# Reading side-chain swaps in a minibinder against GreA

The binder covers a patch of strands, loops and the start of a helix on transcription elongation factor GreA from Deinococci. It is an 87-residue minibinder that meets this surface with its first and third helices.

Target sequence: MPKEPVKMTARGLEKLKEELRYLKEEKRQELADYMGAALADGDLRESAAYDEARLLQSANEARIADLEELLHRAVVVENDGADAGVARLGASLTLAGEDGENLVFHLVGTHEADILEGRVSDESPLGQNLLGKRVGDQVVVTSPNGASSVFQVVNVSFE

Starting binder: QKFFDADKEMRAFRALQIIVKELKELESADDDDFEILYKKIKSKIEELKKDFDVDIDLSKFNPNYNKSEIIEFFRKELKYLQDLIIR

Predicted complex (target, then binder):
Amino acid sequence: MPKEPVKMTARGLEKLKEELRYLKEEKRQELADYMGAALADGDLRESAAYDEARLLQSANEARIADLEELLHRAVVVENDGADAGVARLGASLTLAGEDGENLVFHLVGTHEADILEGRVSDESPLGQNLLGKRVGDQVVVTSPNGASSVFQVVNVSFE
Amino acid sequence: QKFFDADKEMRAFRALQIIVKELKELESADDDDFEILYKKIKSKIEELKKDFDVDIDLSKFNPNYNKSEIIEFFRKELKYLQDLIIR
Repeated sequence: MPKEPVKMTARGLEKLKEELRYLKEEKRQELADYMGAALADGDLRESAAYDEARLLQSANEARIADLEELLHRAVVVENDGADAGVARLGASLTLAGEDGENLVFHLVGTHEADILEGRVSDESPLGQNLLGKRVGDQVVVTSPNGASSVFQVVNVSFE
Repeated sequence: QKFFDADKEMRAFRALQIIVKELKELESADDDDFEILYKKIKSKIEELKKDFDVDIDLSKFNPNYNKSEIIEFFRKELKYLQDLIIR
């Protein structure tokens, strides 16, 4: 049976396609050139540069295979305008904490998650907590010891 | 591989977002402030390692780096930290 579709944003699909393009069209050649330089150094059995080049090539091919499988399963979720104030895949939310600091989250598919860019998977514990929220709703996160942090949703928007 | 709970995920998000903001400030810092700021960032990365039980060796920091190299070192370390915390 084929694996289930993987939902993502249109931005996420384009980023994965560009990564795949780079790995196939540019990175392969870079590593082939590195391998060629390592082969010119003489005895291959003792060359640390050759061993490193082989590992990098293997990692590159593994990532390519993963991306090809992922893109085969990919389904883009478009915002059709219905319920435009409700957080779902593709939404950006702004939360205000008790200290007055705003936190911005972008709800995305699992393969688009990126904490440094504020991108939270809709399948993660936090992402699941954000789904369905509207301006004025609260987001409550509770630690294992029972302490709670409360945030207020102050904005929900789509690009 | 995944976050244990929403609290841990929120704490990771907040910690990394603070450091990202400070790294942006570092990029525009003048010479007088630059060293103070990057030492703050380094200290916060050390705290993050402890909070999330991640073993990252910041001793590879090279004191002869110019400003651009320091900034790039921290960008690479943050990406690596994110990958470890998410996994």

All structures and outcomes here come from computer prediction, and none has been confirmed by experiment. Each mutant is made from the template, the best design so far, and compared with it. Swaps are always in the binder.

## 1. F3L, E9W and R14Q

Problem: Loop residue F3 has no steady contact. In helix 1, E9 hydrogen-bonds to target S124 and the L126 backbone, while R14 forms a salt bridge with target D99 and lies against L103. Is predicted binding enhanced by F3L, E9W and R14Q together?

Solution: No, it is greatly diminished. The mutant cannot be placed reliably on the target. Lost polar pairings may contribute, but no swap can be singled out.

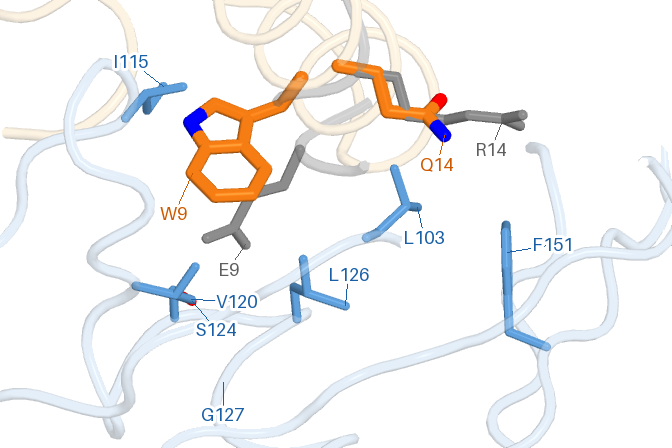
E9W and R14Q overlaid on the template's pose near target S124, L126 and L103, with old side chains gray, new ones orange and target residues blue. Dashes in these pictures mark polar contacts in a single prediction; only those that persist from model to model count as bonds in the text.

## 2. F3I, F13L and R14A

Problem: F13, in helix 1, rests on target F105, I115, G118 and V120. Tell me if F13L, combined with F3I and with R14A at the salt bridge, compromises predicted binding.

Solution: Yes, severely. No dependable pose emerges. Shrinking two interface side chains at once plausibly removes too much contact.

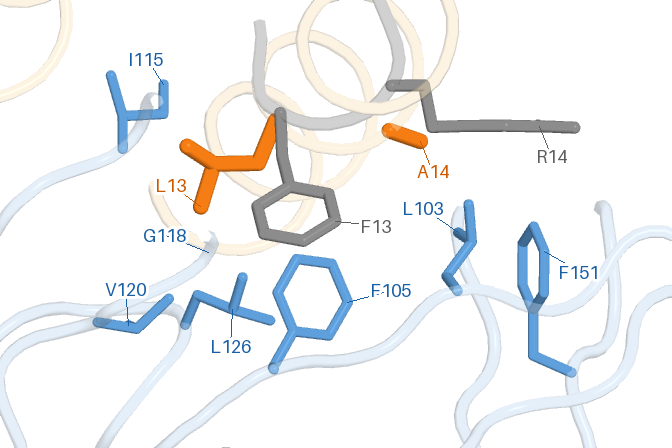
F13L and R14A near target L103, F105, I115 and V120.

## 3. D5L, E9V and K79S

Problem: Loop residue D5 grazes target P125 and P144, E9 bonds to S124 and L126, and K79 in helix 3 brushes L116. How does a mutant with D5L, E9V and K79S stack up against the template on predicted binding?

Solution: Far behind it, with its placement uncertain. Valine cannot make E9's hydrogen bonds, although the other swaps may also matter.

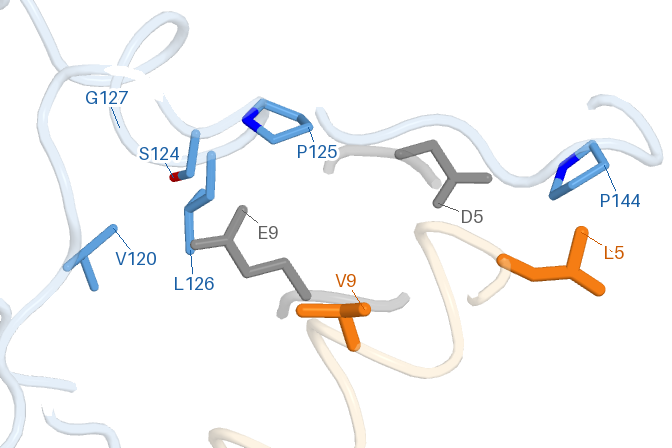
E9V and D5L overlaid on the template's pose near target S124, P125, L126 and P144.

## 4. A12W, F13W and L16F

Problem: Along helix 1, A12 skims target I115, F13 lies between F105 and I115, and L16 meets I115 and L116. Do A12W, F13W and L16F reduce predicted affinity?

Solution: Yes, sharply. W12 still only skims I115, W13 adds target R119 and L126, and F16 loses L116. Binder Q17 also loses its hydrogen bonds to the I115 and L116 backbone. So much added bulk may crowd this stretch.

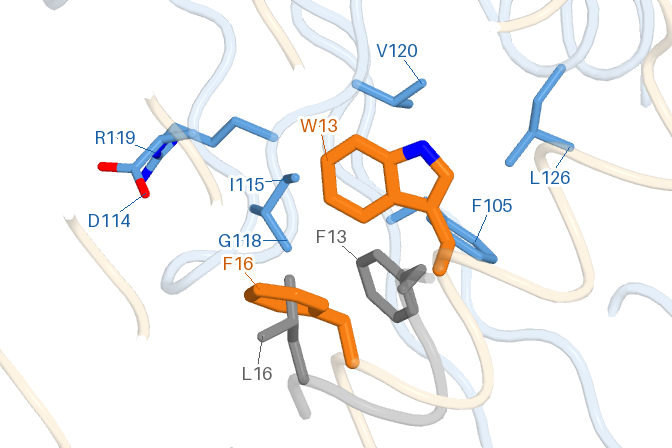
F13W and L16F near target F105, I115, R119 and L126.

## 5. M10F

Problem: M10, in helix 1, sits in a hydrophobic pocket of target L103, F105, L126, V141 and F151. Good or bad for predicted binding: M10F?

Solution: Neither, so the template stays. The ring keeps those contacts and reaches target L95, while binder R14 loses its salt bridge to D99. The pocket seems to accept either large nonpolar side chain.

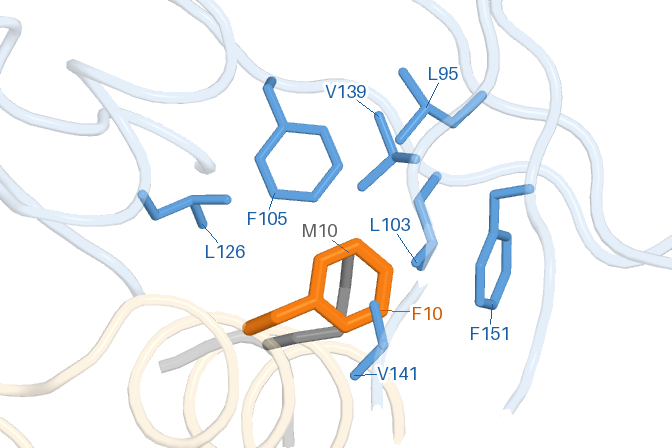
M10F among target L95, L103, F105, L126, V141 and F151.

## 6. M10T

Problem: The template still has methionine in that pocket. Is predicted binding enhanced by M10T?

Solution: No, it is diminished. Threonine only grazes target P125, L126, V141 and T142, the binder shifts, and its E9 loses its hydrogen bonds. A short, partly polar side chain probably leaves the pocket unfilled.

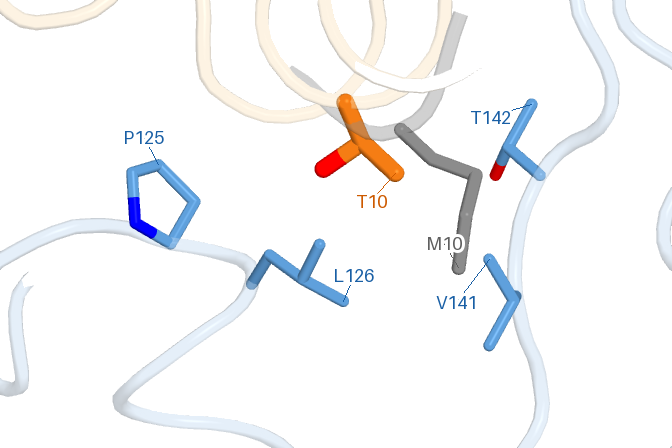
M10T near target P125, L126, V141 and T142, with the template overlaid on the new pose.

## 7. D7K, F13W and L78S

Problem: In helix 1, D7 touches target T142 and S143, and F13 meets F105 and I115. L78, in helix 3, touches L116. Tell me if D7K, F13W and L78S compromise predicted binding.

Solution: Yes, badly, leaving no trustworthy pose. A reversed charge, a bulkier ring and a lost hydrophobic side chain are all possible causes.

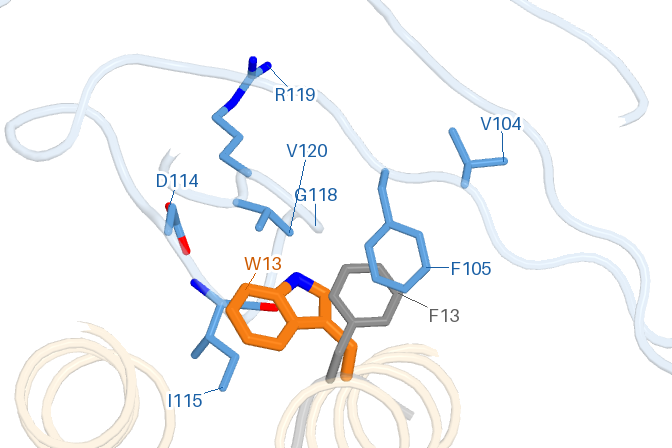
F13W near target F105, I115, G118 and V120.

## 8. F13M

Problem: F13 contacts target F105, I115, G118 and V120. How does F13M alone compare with the template on predicted binding?

Solution: It falls behind. Methionine keeps the same neighbours, while binder Q17 loses its bonds to the target backbone and R14 gains a salt bridge with target E101. These contacts do not clearly explain the drop.

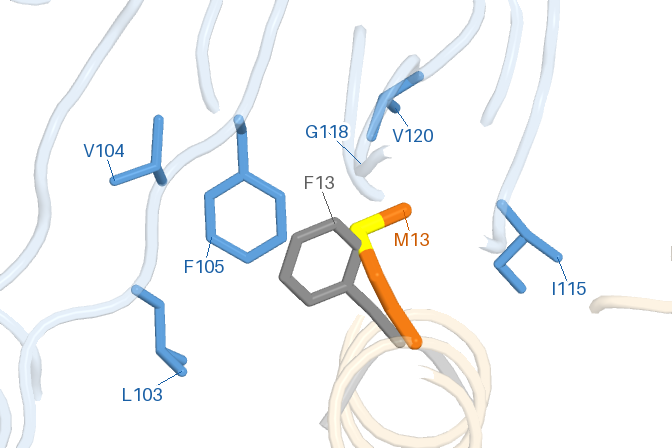
F13M near target F105, I115, G118 and V120.

## 9. D5N

Problem: D5 makes glancing contact with target P125 and P144. Does D5N reduce predicted affinity?

Solution: No, it leaves it about as is, and the swap is not kept. N5 just brushes P125, suggesting that charge at this edge matters little.

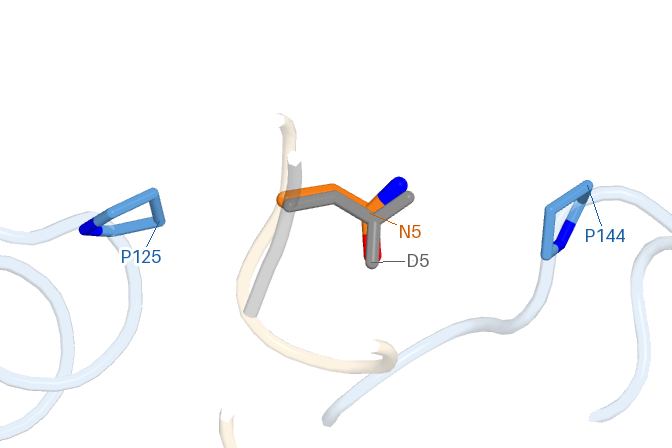
D5N near target P125 and P144.

## 10. E9F

Problem: E9 lies against target L126 and hydrogen-bonds to its backbone and to S124. Good or bad for predicted binding: E9F?

Solution: Very bad, and the mutant finds no credible pose. Backbone NH groups at the start of a helix suit a carboxylate, which a ring cannot replace. Losing that pairing could also explain the E9W and E9V mutants.

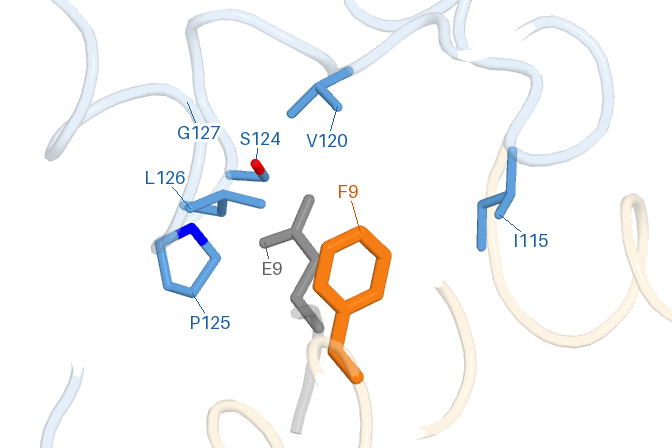
E9F overlaid on the template's pose near target S124, P125, L126 and G127.

## 11. M10F, F13S and Q82N

Problem: M10 occupies the pocket, and F13 spans target F105 to I115. Q82, in helix 3, hydrogen-bonds to target D114 and the backbone of I115 and L116. Is predicted binding enhanced by M10F, F13S and Q82N together?

Solution: Yes, and this mutant becomes the template. F10 adds target L95 and V139, S13 touches only F105, and N82 keeps the I115 backbone bond and contact with L116. Binder Q17 again loses its bonds to I115 and L116, so that loss need not be harmful.

M10F alone made little difference. A small residue one turn away may let the ring settle better, but neither F13S nor Q82N is tested separately.

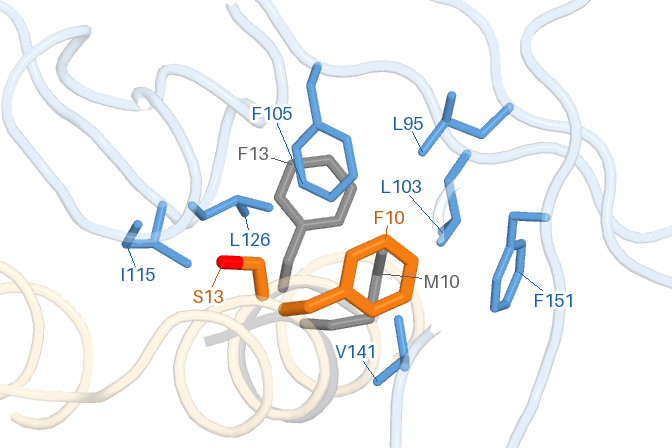
M10F and F13S near target L95, L103, F105, I115 and V141.

## 12. R11I

Problem: In the new template, R11 of helix 1 lies against target V141, S143 and P144. Tell me if R11I compromises predicted binding.

Solution: It doesn't; it strengthens it, and I11 joins the template. Isoleucine keeps V141 and S143 but gives up P144. A compact nonpolar side chain probably suits this uncharged spot better than a long, charged one.

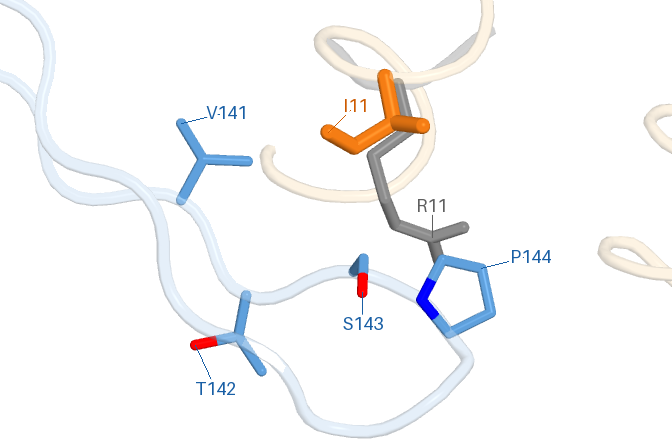
R11I near target V141, T142, S143 and P144.

## 13. R14K

Problem: R14 pairs with target D99 and leans on L103 and F151. How does R14K stack up against the template on predicted binding?

Solution: Roughly level, so arginine stays. Lysine loses the salt bridge but keeps L103 and F151, suggesting that the long nonpolar stem may matter more than the ion pair.

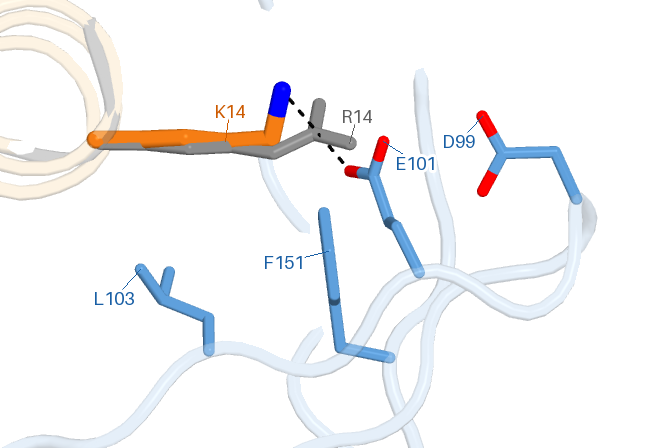
R14K near target D99, E101, L103 and F151.

## 14. Q17W, L78I and N82F

Problem: Q17, in helix 1, now hydrogen-bonds to the target's V104 backbone. In helix 3, L78 touches L116 and N82 bonds to the I115 backbone. Do Q17W, L78I and N82F reduce predicted affinity?

Solution: Yes, they reduce it. W17 rests on target L103 and V104, I78 keeps L116, and F82 touches only I115. Both backbone bonds vanish, and the rings may not compensate, though the swaps cannot be judged individually.

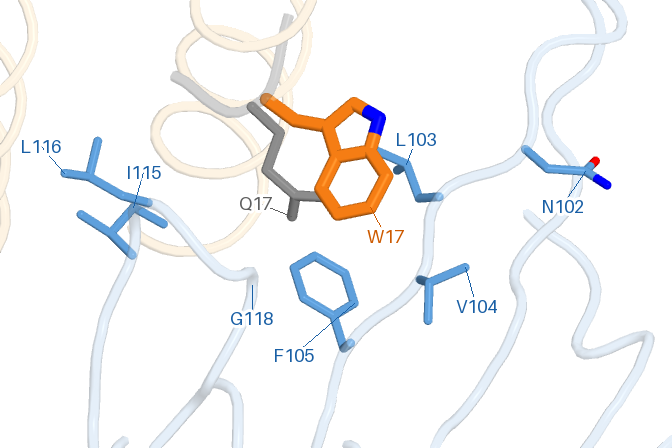
Q17W near target L103, V104 and F105.

## 15. F10S

Problem: F10 is surrounded by target L95, L103, F105, L126, V139, V141 and F151. Good or bad for predicted binding: F10S?

Solution: Very bad, with no convincing placement on the target. Like threonine, serine is presumably too small and polar to fill the pocket.

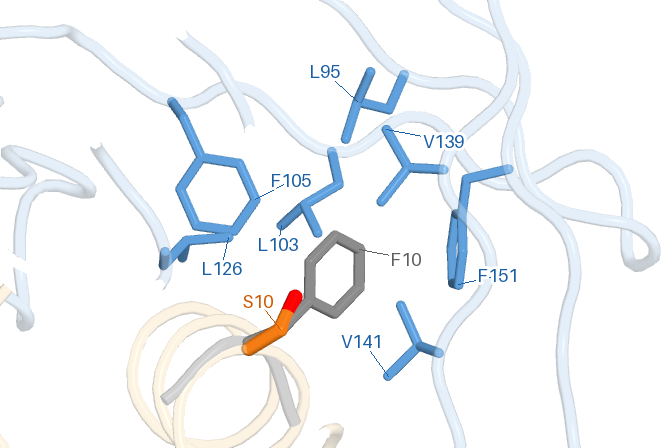
F10S overlaid on the template's pose among target L95, L103, F105, L126, V141 and F151.

## What the predictions favor on GreA

The best design is mutant 12, carrying M10F, R11I, F13S and Q82N. It is predicted to bind better than the start, with a confidently modelled interface.

Final binder: QKFFDADKEFIASRALQIIVKELKELESADDDDFEILYKKIKSKIEELKKDFDVDIDLSKFNPNYNKSEIIEFFRKELKYLNDLIIR

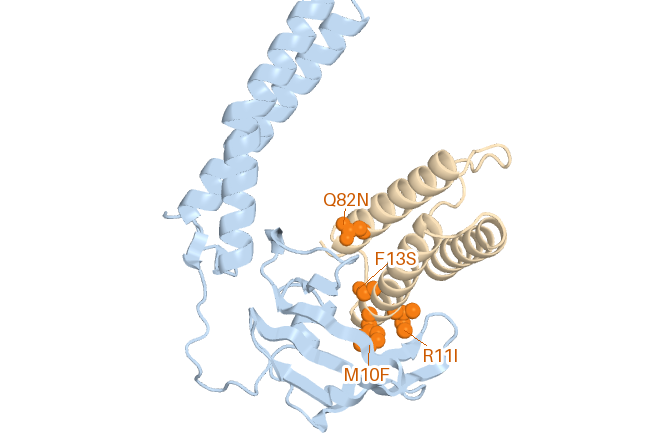
The final complex, with the target pale blue, the binder pale orange and side chains that differ from the start as orange spheres.

The predictions favor a large hydrophobic side chain at binder position 10, filling the pocket around target F105 and L126, and glutamate at 9, bonding to S124 and the L126 backbone. Isoleucine is preferred to arginine at 11, beside target V141, and either arginine or lysine serves at 14.

Serine at 13 and asparagine at 82 are supported only together and with F10. The best design also keeps Q17 on the target's V104 backbone, with binder L16, V20, L78, I85 and I86 covering target I115 and L116.

The predictions argue against small polar residues at 10, hydrophobic replacements at 9 and methionine at 13. They also disfavor adding several bulky rings at once around target I115 and L116.